Changing a minibinder against a Tll0287-like protein

A lone arginine sits on a loop beside a helical surface where glutamates and an aspartate mingle with small and oily side chains. That surface is the binding site on our target, a Tll0287-like domain-containing protein from Gammaproteobacteria. Every structure and binding outcome here is a computed prediction, with no laboratory measurement behind it.

The target sequence is: MFRILLVLLGASAAITLANNTTGTRESEARDLVRQFVGELKPALKTAIQEGGPAHAVDVCATLAPAIMDELSNESGWTVRRVSLQPRNRNRAVPDEWEAEVLKTFDALQASGQPPATINHGAVVDGRYRYMQAQGVEPLCLNCHGETLSEPVRQALQTHYPEDQATGYSLGEVRGAISLIEPR

The starting design, a 70-residue minibinder, is: QSEEEEEEEEGLTPIQRFVLRIIRRYRRKKESGTPPSARQTATYRRIIEELMSVDPSANRVYARAKRYLQ

The binder meets the site with its second and third helices. Each trial changes the incumbent, the best design so far, and is compared with it. Changed residues are always the binder's, and target residues are labelled as such. Because changes come in groups, any reason offered for an outcome is an inference.

The first trial puts serine in place of both Thr13 and Gln40, alanine in place of Arg46 and aspartate in place of Ser57. On the third helix, Gln40 rests against target Asn73 and hydrogen-bonds to it, while Arg46 forms a salt bridge with target Asp69. The other two make no lasting contact. Predicted binding is reduced, and the starting design stays. Ser40 still hydrogen-bonds to target Asn73, but Ala46 reaches nothing, so the missing charge pair is a plausible cost.

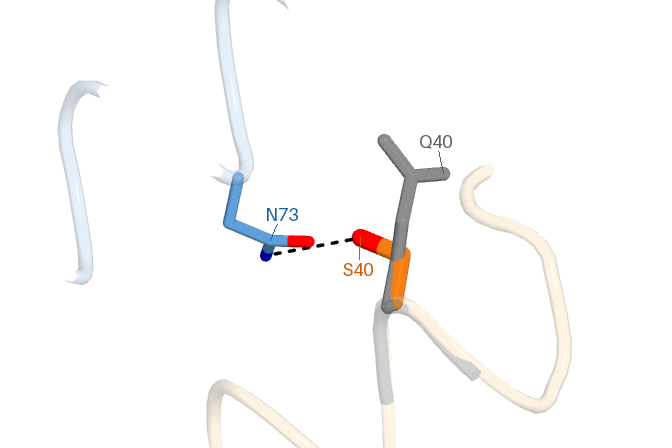
Serine in place of Gln40 beside target Asn73, with the old side chain gray, the new one orange and target residues blue. Throughout, dashed lines are the polar contacts of just the one model drawn; the text goes by what most predictions agree on, which may be fewer bonds.

The next trial has lysine in place of Glu10, a loop residue clear of the target, and valine in place of Tyr44, which hydrogen-bonds to target Glu74 from the third helix. The predicted effect is positive, and both changes pass into the incumbent. Val44 only grazes target Glu70 and Asn73, so the hydrogen bond appears dispensable. Lys10 finds no partner, though trading a negative charge for a positive one may suit this acidic site from a distance.

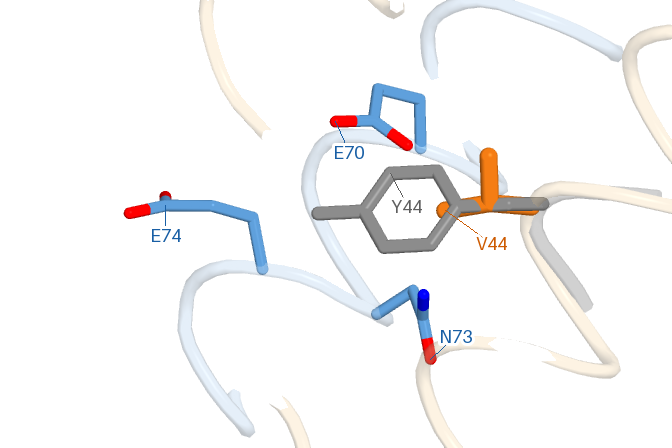
Valine in place of Tyr44, with target Glu70, Asn73 and Glu74.

Now come lysine in place of Arg21, tyrosine in place of Arg25, arginine in place of Tyr26 and serine in place of Thr43. On the second helix, both original arginines pair with target Glu39, and Arg25 also pairs with target Glu70 and lies against Glu74. Thr43 rests on target Asn73, which Tyr26 just brushes. This variant is a much poorer predicted binder. Lys21 keeps its salt bridge and Ser43 hydrogen-bonds to target Asn73, but Arg26 has no partner and Tyr25 merely leans on target Glu74. Removing a positive charge from among the glutamates is the likeliest harm.

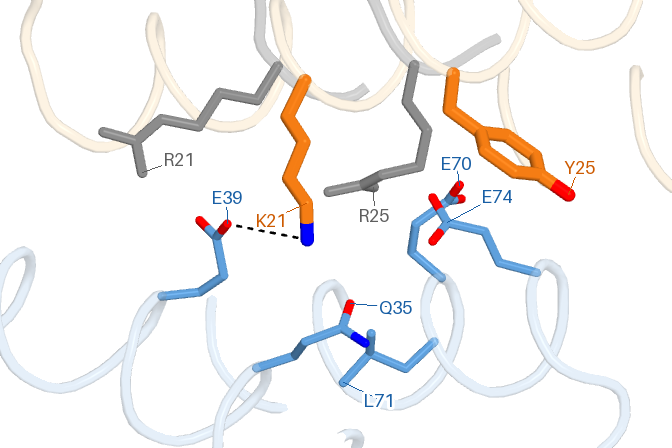
Tyrosine in place of Arg25 and lysine in place of Arg21, with target Glu39, Glu70 and Glu74.

Phe18, on the second helix, nestles among target Glu39, Leu63, Ala66, Ile67 and Glu70. This trial puts leucine in its place, with glutamate in place of the noncontacting Arg39, serine in place of Thr43 and isoleucine in place of Val44, the last two lying by target Asn73. Predicted binding is sharply reduced, and no reliable bound arrangement emerges. Leucine may be too small to fill the ring's space, and the added acid could also hurt.

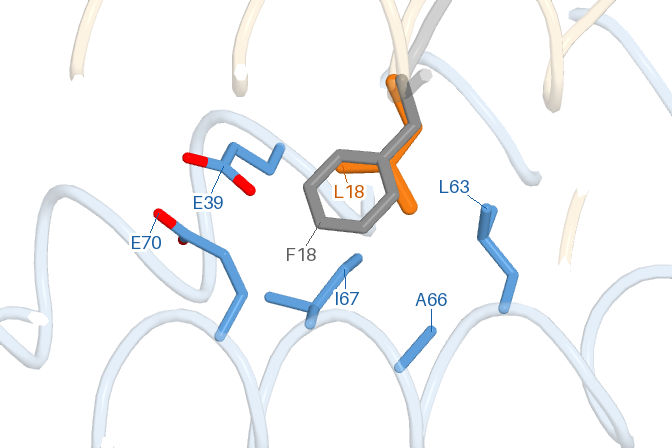
Leucine in place of Phe18, with target Glu39, Leu63, Ala66, Ile67 and Glu70.

The following trial uses valine in place of both Ile15 and Ile22, arginine in place of Lys29 and leucine in place of Ala58. Ile22 sits against target Glu70, Lys29 skims target Glu74, and the others have no steady contact. The set is predicted to improve binding and is carried forward. Val22 keeps its contact, Val15 lightly meets target Ala43, Val59 and Leu63, and Arg29 brushes target Asn73 and Glu74, while Leu58 stays clear. Binder Pro14 now also reaches target Pro42, suggesting a snugger fit, although Arg46 comes near the like-charged target Arg91.

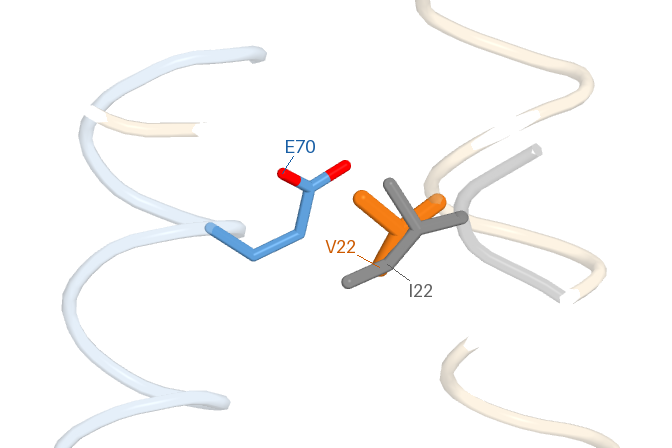
Valine in place of Ile22, next to target Glu70.

Next, isoleucine returns in place of Val22, beside target Glu70, and alanine goes in place of Leu51, which covers target Thr62, Leu63 and Ala66 from the third helix. The predicted effect is strongly negative, leaving the binder's placement uncertain. Earlier incumbents accommodated Ile22, so suspicion falls on Ala51, whose methyl group would leave much of that oily patch uncovered.

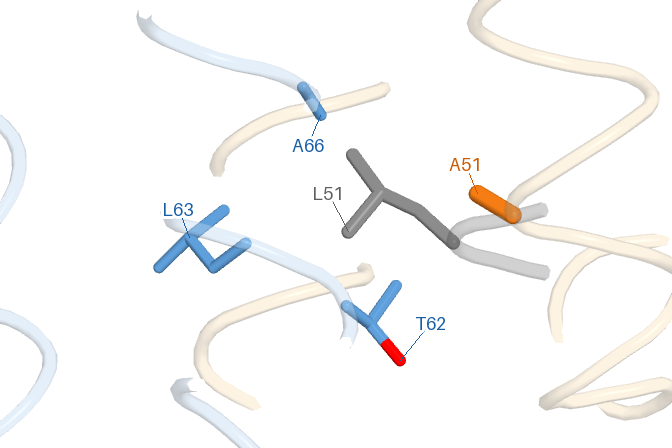
Alanine in place of Leu51, with target Thr62, Leu63 and Ala66.

Another trial places alanine at Phe18, isoleucine at Arg21, threonine at Val22 and valine at Ile47. Phe18 lies around target Leu63 and Ile67, Arg21 pairs with target Glu39, Val22 touches target Glu70, and Ile47 spans target Ala66, Asp69 and Glu70. Predicted binding falls steeply, with no dependable model of the complex. Stripping out central nonpolar bulk and a salt bridge together probably leaves too little to hold the helices down.

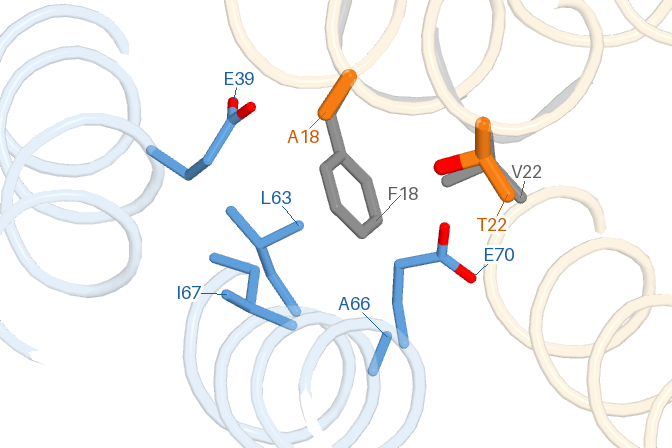
Alanine in place of Phe18 and threonine in place of Val22, overlaid on the incumbent's pose near target Leu63, Ile67 and Glu70.

Pro14, early in the second helix, fits against target Pro42, Ala43 and Thr46. Here glycine takes its place, with leucine in place of Val22 (by target Glu70), serine in place of Arg29 (near target Glu74) and arginine in place of Leu51 (on target Leu63). These changes are predicted to impair binding severely, and the binder cannot be placed with confidence. Glycine gives up the ring's surface and rigidity, while arginine would bring charge onto a largely nonpolar patch.

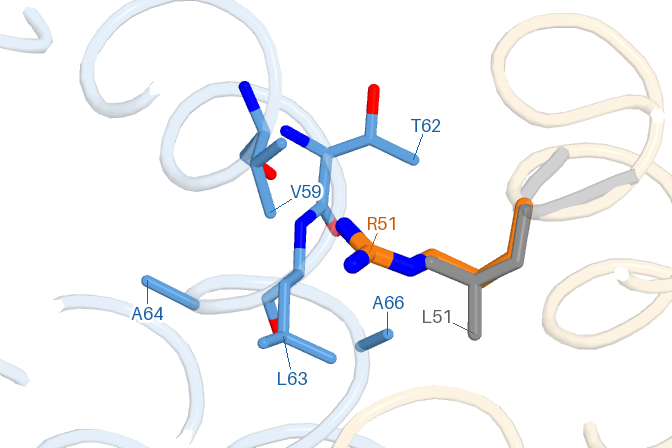
Arginine in place of Leu51, overlaid on the incumbent's pose near target Thr62, Leu63 and Ala66.

Then comes aspartate in place of Pro14, again facing target Pro42, Ala43 and Thr46, with tyrosine in place of Arg29 at the fringe by target Asn73 and Glu74. The result is a far poorer predicted binder. Asp14 retains target Ala43 and Thr46 but loses Pro42, Tyr29 makes no steady contact, and Leu51 slips off target Leu63. A carboxylate probably suits this uncharged corner badly, and the pair also makes the binder more negative.

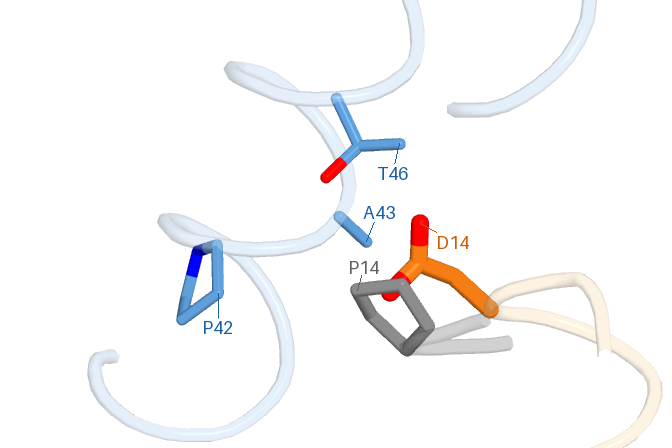
Aspartate in place of Pro14, with target Pro42, Ala43 and Thr46.

The next variant carries methionine in place of Arg25, glutamate in place of Arg46, valine in place of Ile47 and tryptophan in place of Glu50. The arginines pair with target Glu70 and Asp69 respectively, Ile47 lies across those acids and target Ala66, and Glu50 grazes target Thr62. Predicted binding is greatly reduced, and no trustworthy pose results. Both salt bridges are forfeited, and Glu46, though it might suit target Arg91, would face the like charge of target Asp69.

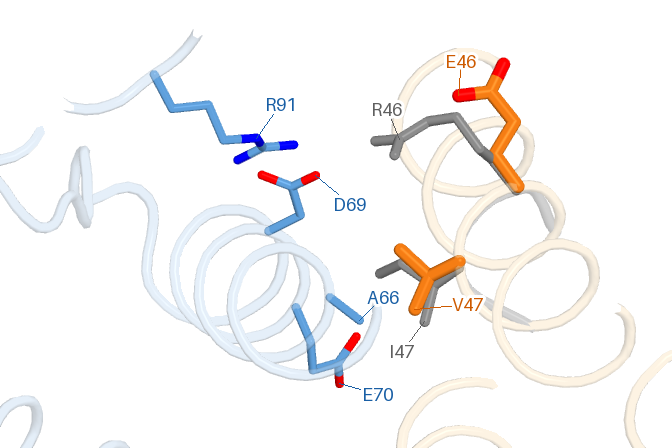
Valine in place of Ile47 and glutamate in place of Arg46, overlaid on the incumbent's pose with target Ala66, Asp69, Glu70 and Arg91.

Now alanine stands in place of Pro14, the partner of target Pro42, Ala43 and Thr46, and tyrosine in place of Arg46, which lies between target Asp69 and Arg91. The predicted effect is markedly negative. Ala14 holds only target Ala43, and Tyr46 hardly reaches target Asp69. Escaping the repulsion from target Arg91 apparently does not repay the lost salt bridge and packing.

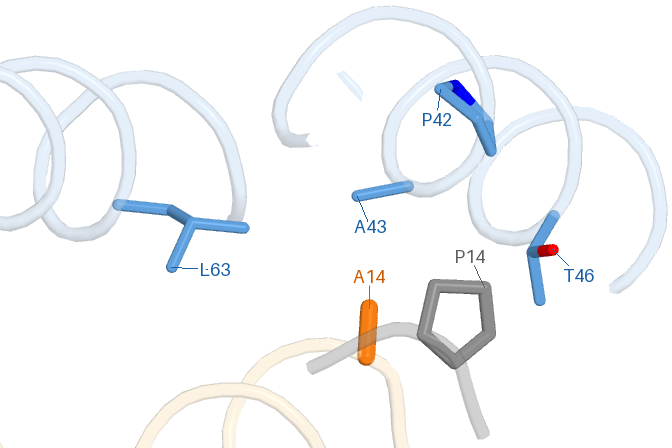
Alanine in place of Pro14, with target Pro42, Ala43, Thr46 and Leu63.

The trial after that has phenylalanine in place of Val19, asparagine in place of Thr34, alanine in place of Glu50 and histidine in place of Arg67. Only Glu50 touches the target, lightly, at Thr62. Predicted binding is improved, and this becomes the incumbent. Ala50 keeps that faint contact and the other new residues make none. Elsewhere, Arg25 settles against target Glu70 and Leu51 leaves target Thr62. The contacts do not clearly explain the gain, though shedding an acid near target Asp69 may help.

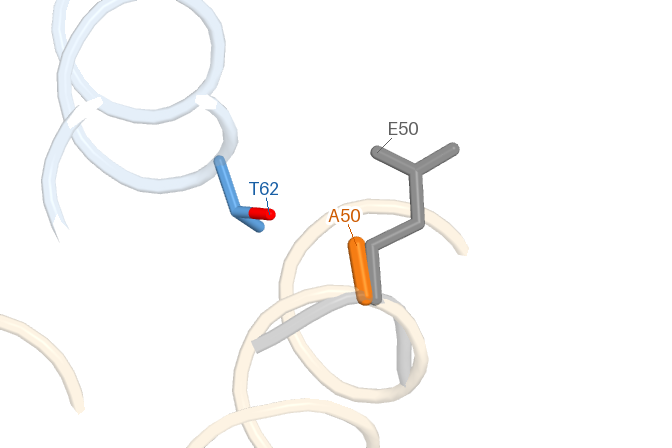
Alanine in place of Glu50, beside target Thr62.

Next are threonine in place of Arg29, isoleucine in place of both Val44 and Val54, and valine in place of Leu51. Arg29 and Val44 skim the area around target Asn73, Leu51 rests on target Leu63 and Ala66, and Val54 on target Thr62. Together they are predicted to impair binding. Ile54 adds target Val59 and Ile44 behaves like valine, but Thr29 loses touch and Val51 only just reaches its patch. The shorter side chain at 51 may cost more than the longer one at 54 returns.

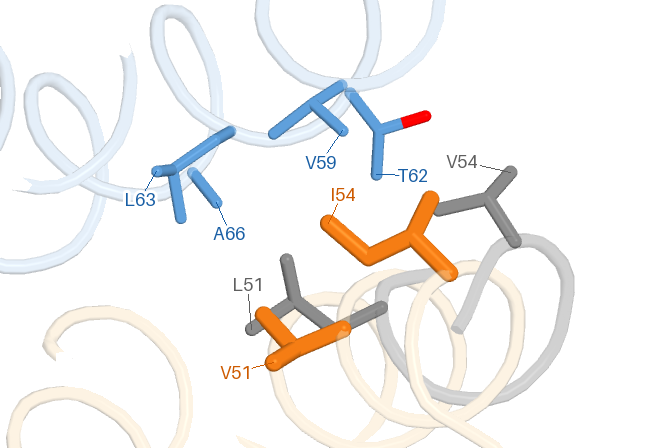
Valine in place of Leu51 and isoleucine in place of Val54, with target Val59, Thr62, Leu63 and Ala66.

Along the third helix, a further trial puts asparagine in place of Gln40, lysine in place of Ile47, methionine in place of Leu51 and tyrosine in place of Val54. The originals meet target Asn73, Ala66 with Asp69 and Glu70, Leu63 with Ala66, and Thr62, respectively. Predicted binding drops a long way. Asn40 loses the hydrogen bonds, Met51 shifts toward target Val59, and Tyr54 lands on target Asp58. Lys47 pairs with target Asp69 but approaches target Arg91, and Arg46 loses its own bridge. The new charge seems to displace an interaction more than add one.

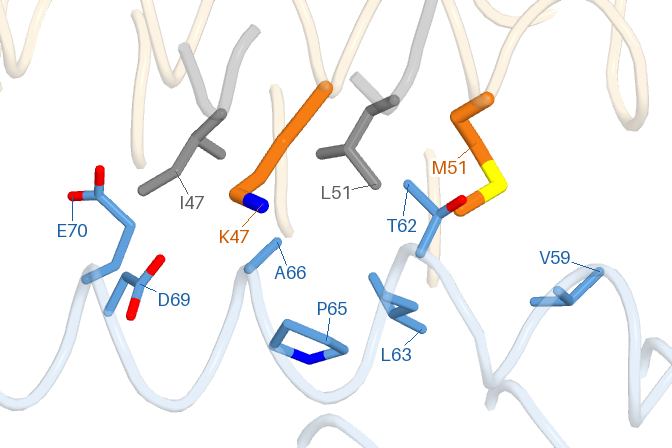
Lysine in place of Ile47 and methionine in place of Leu51, with target Val59, Thr62, Leu63, Ala66 and Asp69.

Another set brings tyrosine in place of both Arg25 and Ala50, glutamate in place of Arg29 and phenylalanine in place of Leu51. Arg25 bridges to target Glu70, Arg29 borders target Glu74, Ala50 grazes target Thr62, and Leu51 lies on target Leu63 and Ala66. This is a much poorer predicted binder, with no convincing docked position. Glu29 would face an acidic edge just stripped of its arginines, and the rings at 50 and 51 may crowd the interface.

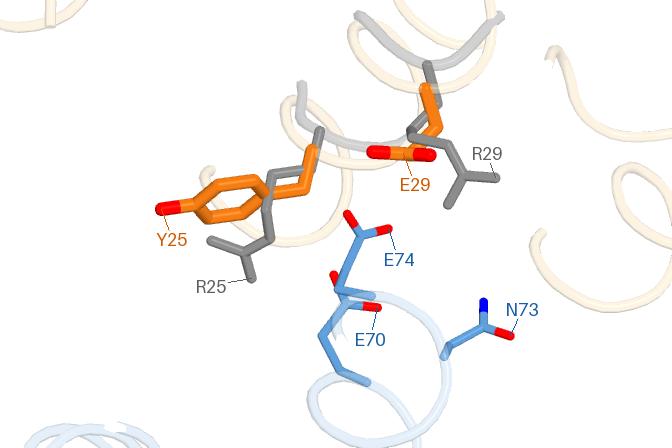
Tyrosine in place of Arg25 and glutamate in place of Arg29, overlaid on the incumbent's pose with target Glu70, Asn73 and Glu74.

Then leucine goes in place of Ala50, near target Thr62, and asparagine in place of Leu51, over target Leu63 and Ala66. The predicted effect is heavily negative. Leu50 finds no steady contact and Asn51 only brushes target Thr62 and Ala66. The binder shifts, with Pro14 leaving target Pro42 and Thr46 for Val59. A short polar amide is probably a poor substitute for leucine on this oily surface.

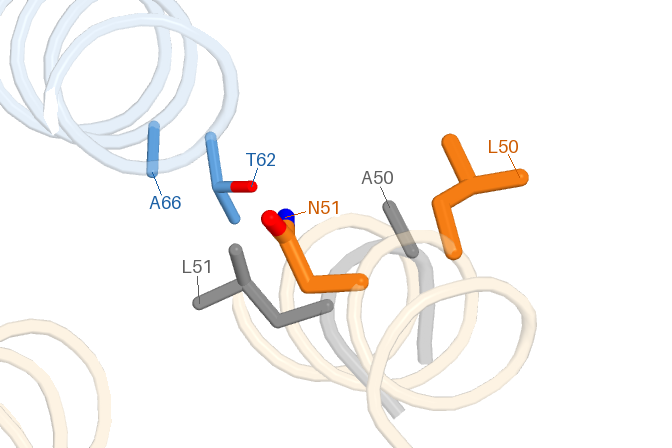
Asparagine in place of Leu51 and leucine in place of Ala50, with the old binder overlaid on the new pose near target Thr62 and Ala66.

Histidine now comes in place of Phe18, which sits among target Glu39, Leu63, Ala66, Ile67 and Glu70, and valine in place of Ala50, by target Thr62. Predicted binding is drastically reduced, and the pose becomes unreliable. Histidine keeps a ring, but a smaller, more polar one that likely fits the nonpolar residues less well. Valine's share of the loss is unknown.

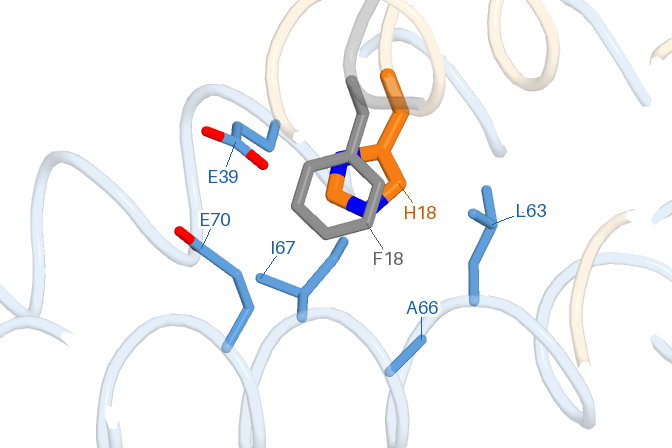
Histidine in place of Phe18, with target Glu39, Leu63, Ala66, Ile67 and Glu70.

The best design overall is the incumbent that gained Phe19, Asn34, Ala50 and His67, on top of Lys10, Val44, Val15, Val22, Arg29 and Leu58. It is a far better predicted binder than the start, and its interface is modelled with confidence.

Its sequence is: QSEEEEEEEKGLTPVQRFFLRVIRRYRRRKESGNPPSARQTATVRRIIEALMSVDPSLNRVYARAKHYLQ

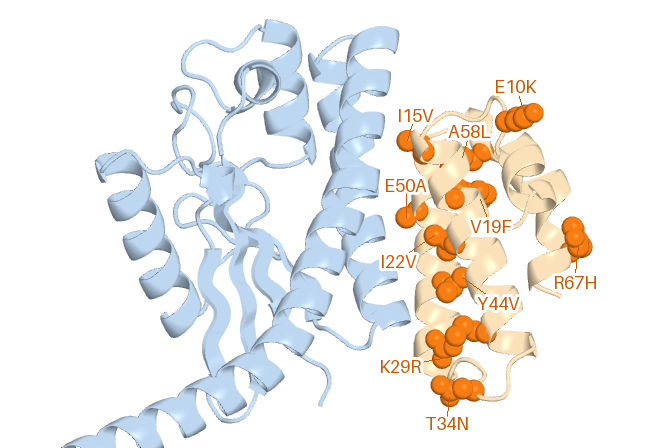
The final complex, with the target pale blue, the binder pale orange and side chains that differ from the start as orange spheres.

For this target, the predictions favor a nonpolar center flanked by positive charges, though no trial isolates a single change. The center calls for phenylalanine at binder position 18 against target Leu63 and Ile67, isoleucine at 47 and leucine at 51 over target Ala66, and proline at 14 against target Pro42, Ala43 and Thr46. Valines at 22 and 54 cover target Glu70 and Thr62. Around these, Arg21, Arg25 and Arg46 pair with target Glu39, Glu70 and Asp69, while Gln40 and Thr43 hold target Asn73.

The predicted gains come from sets that alter the margins and spare the main anchors, leaving valine at 15 and 44, arginine at 29 and alanine at 50. The predictions argue against shrinking Phe18 or Leu51 or making them polar, replacing Pro14, giving up the salt bridges at 25 and 46, and adding acids that face this already acidic site.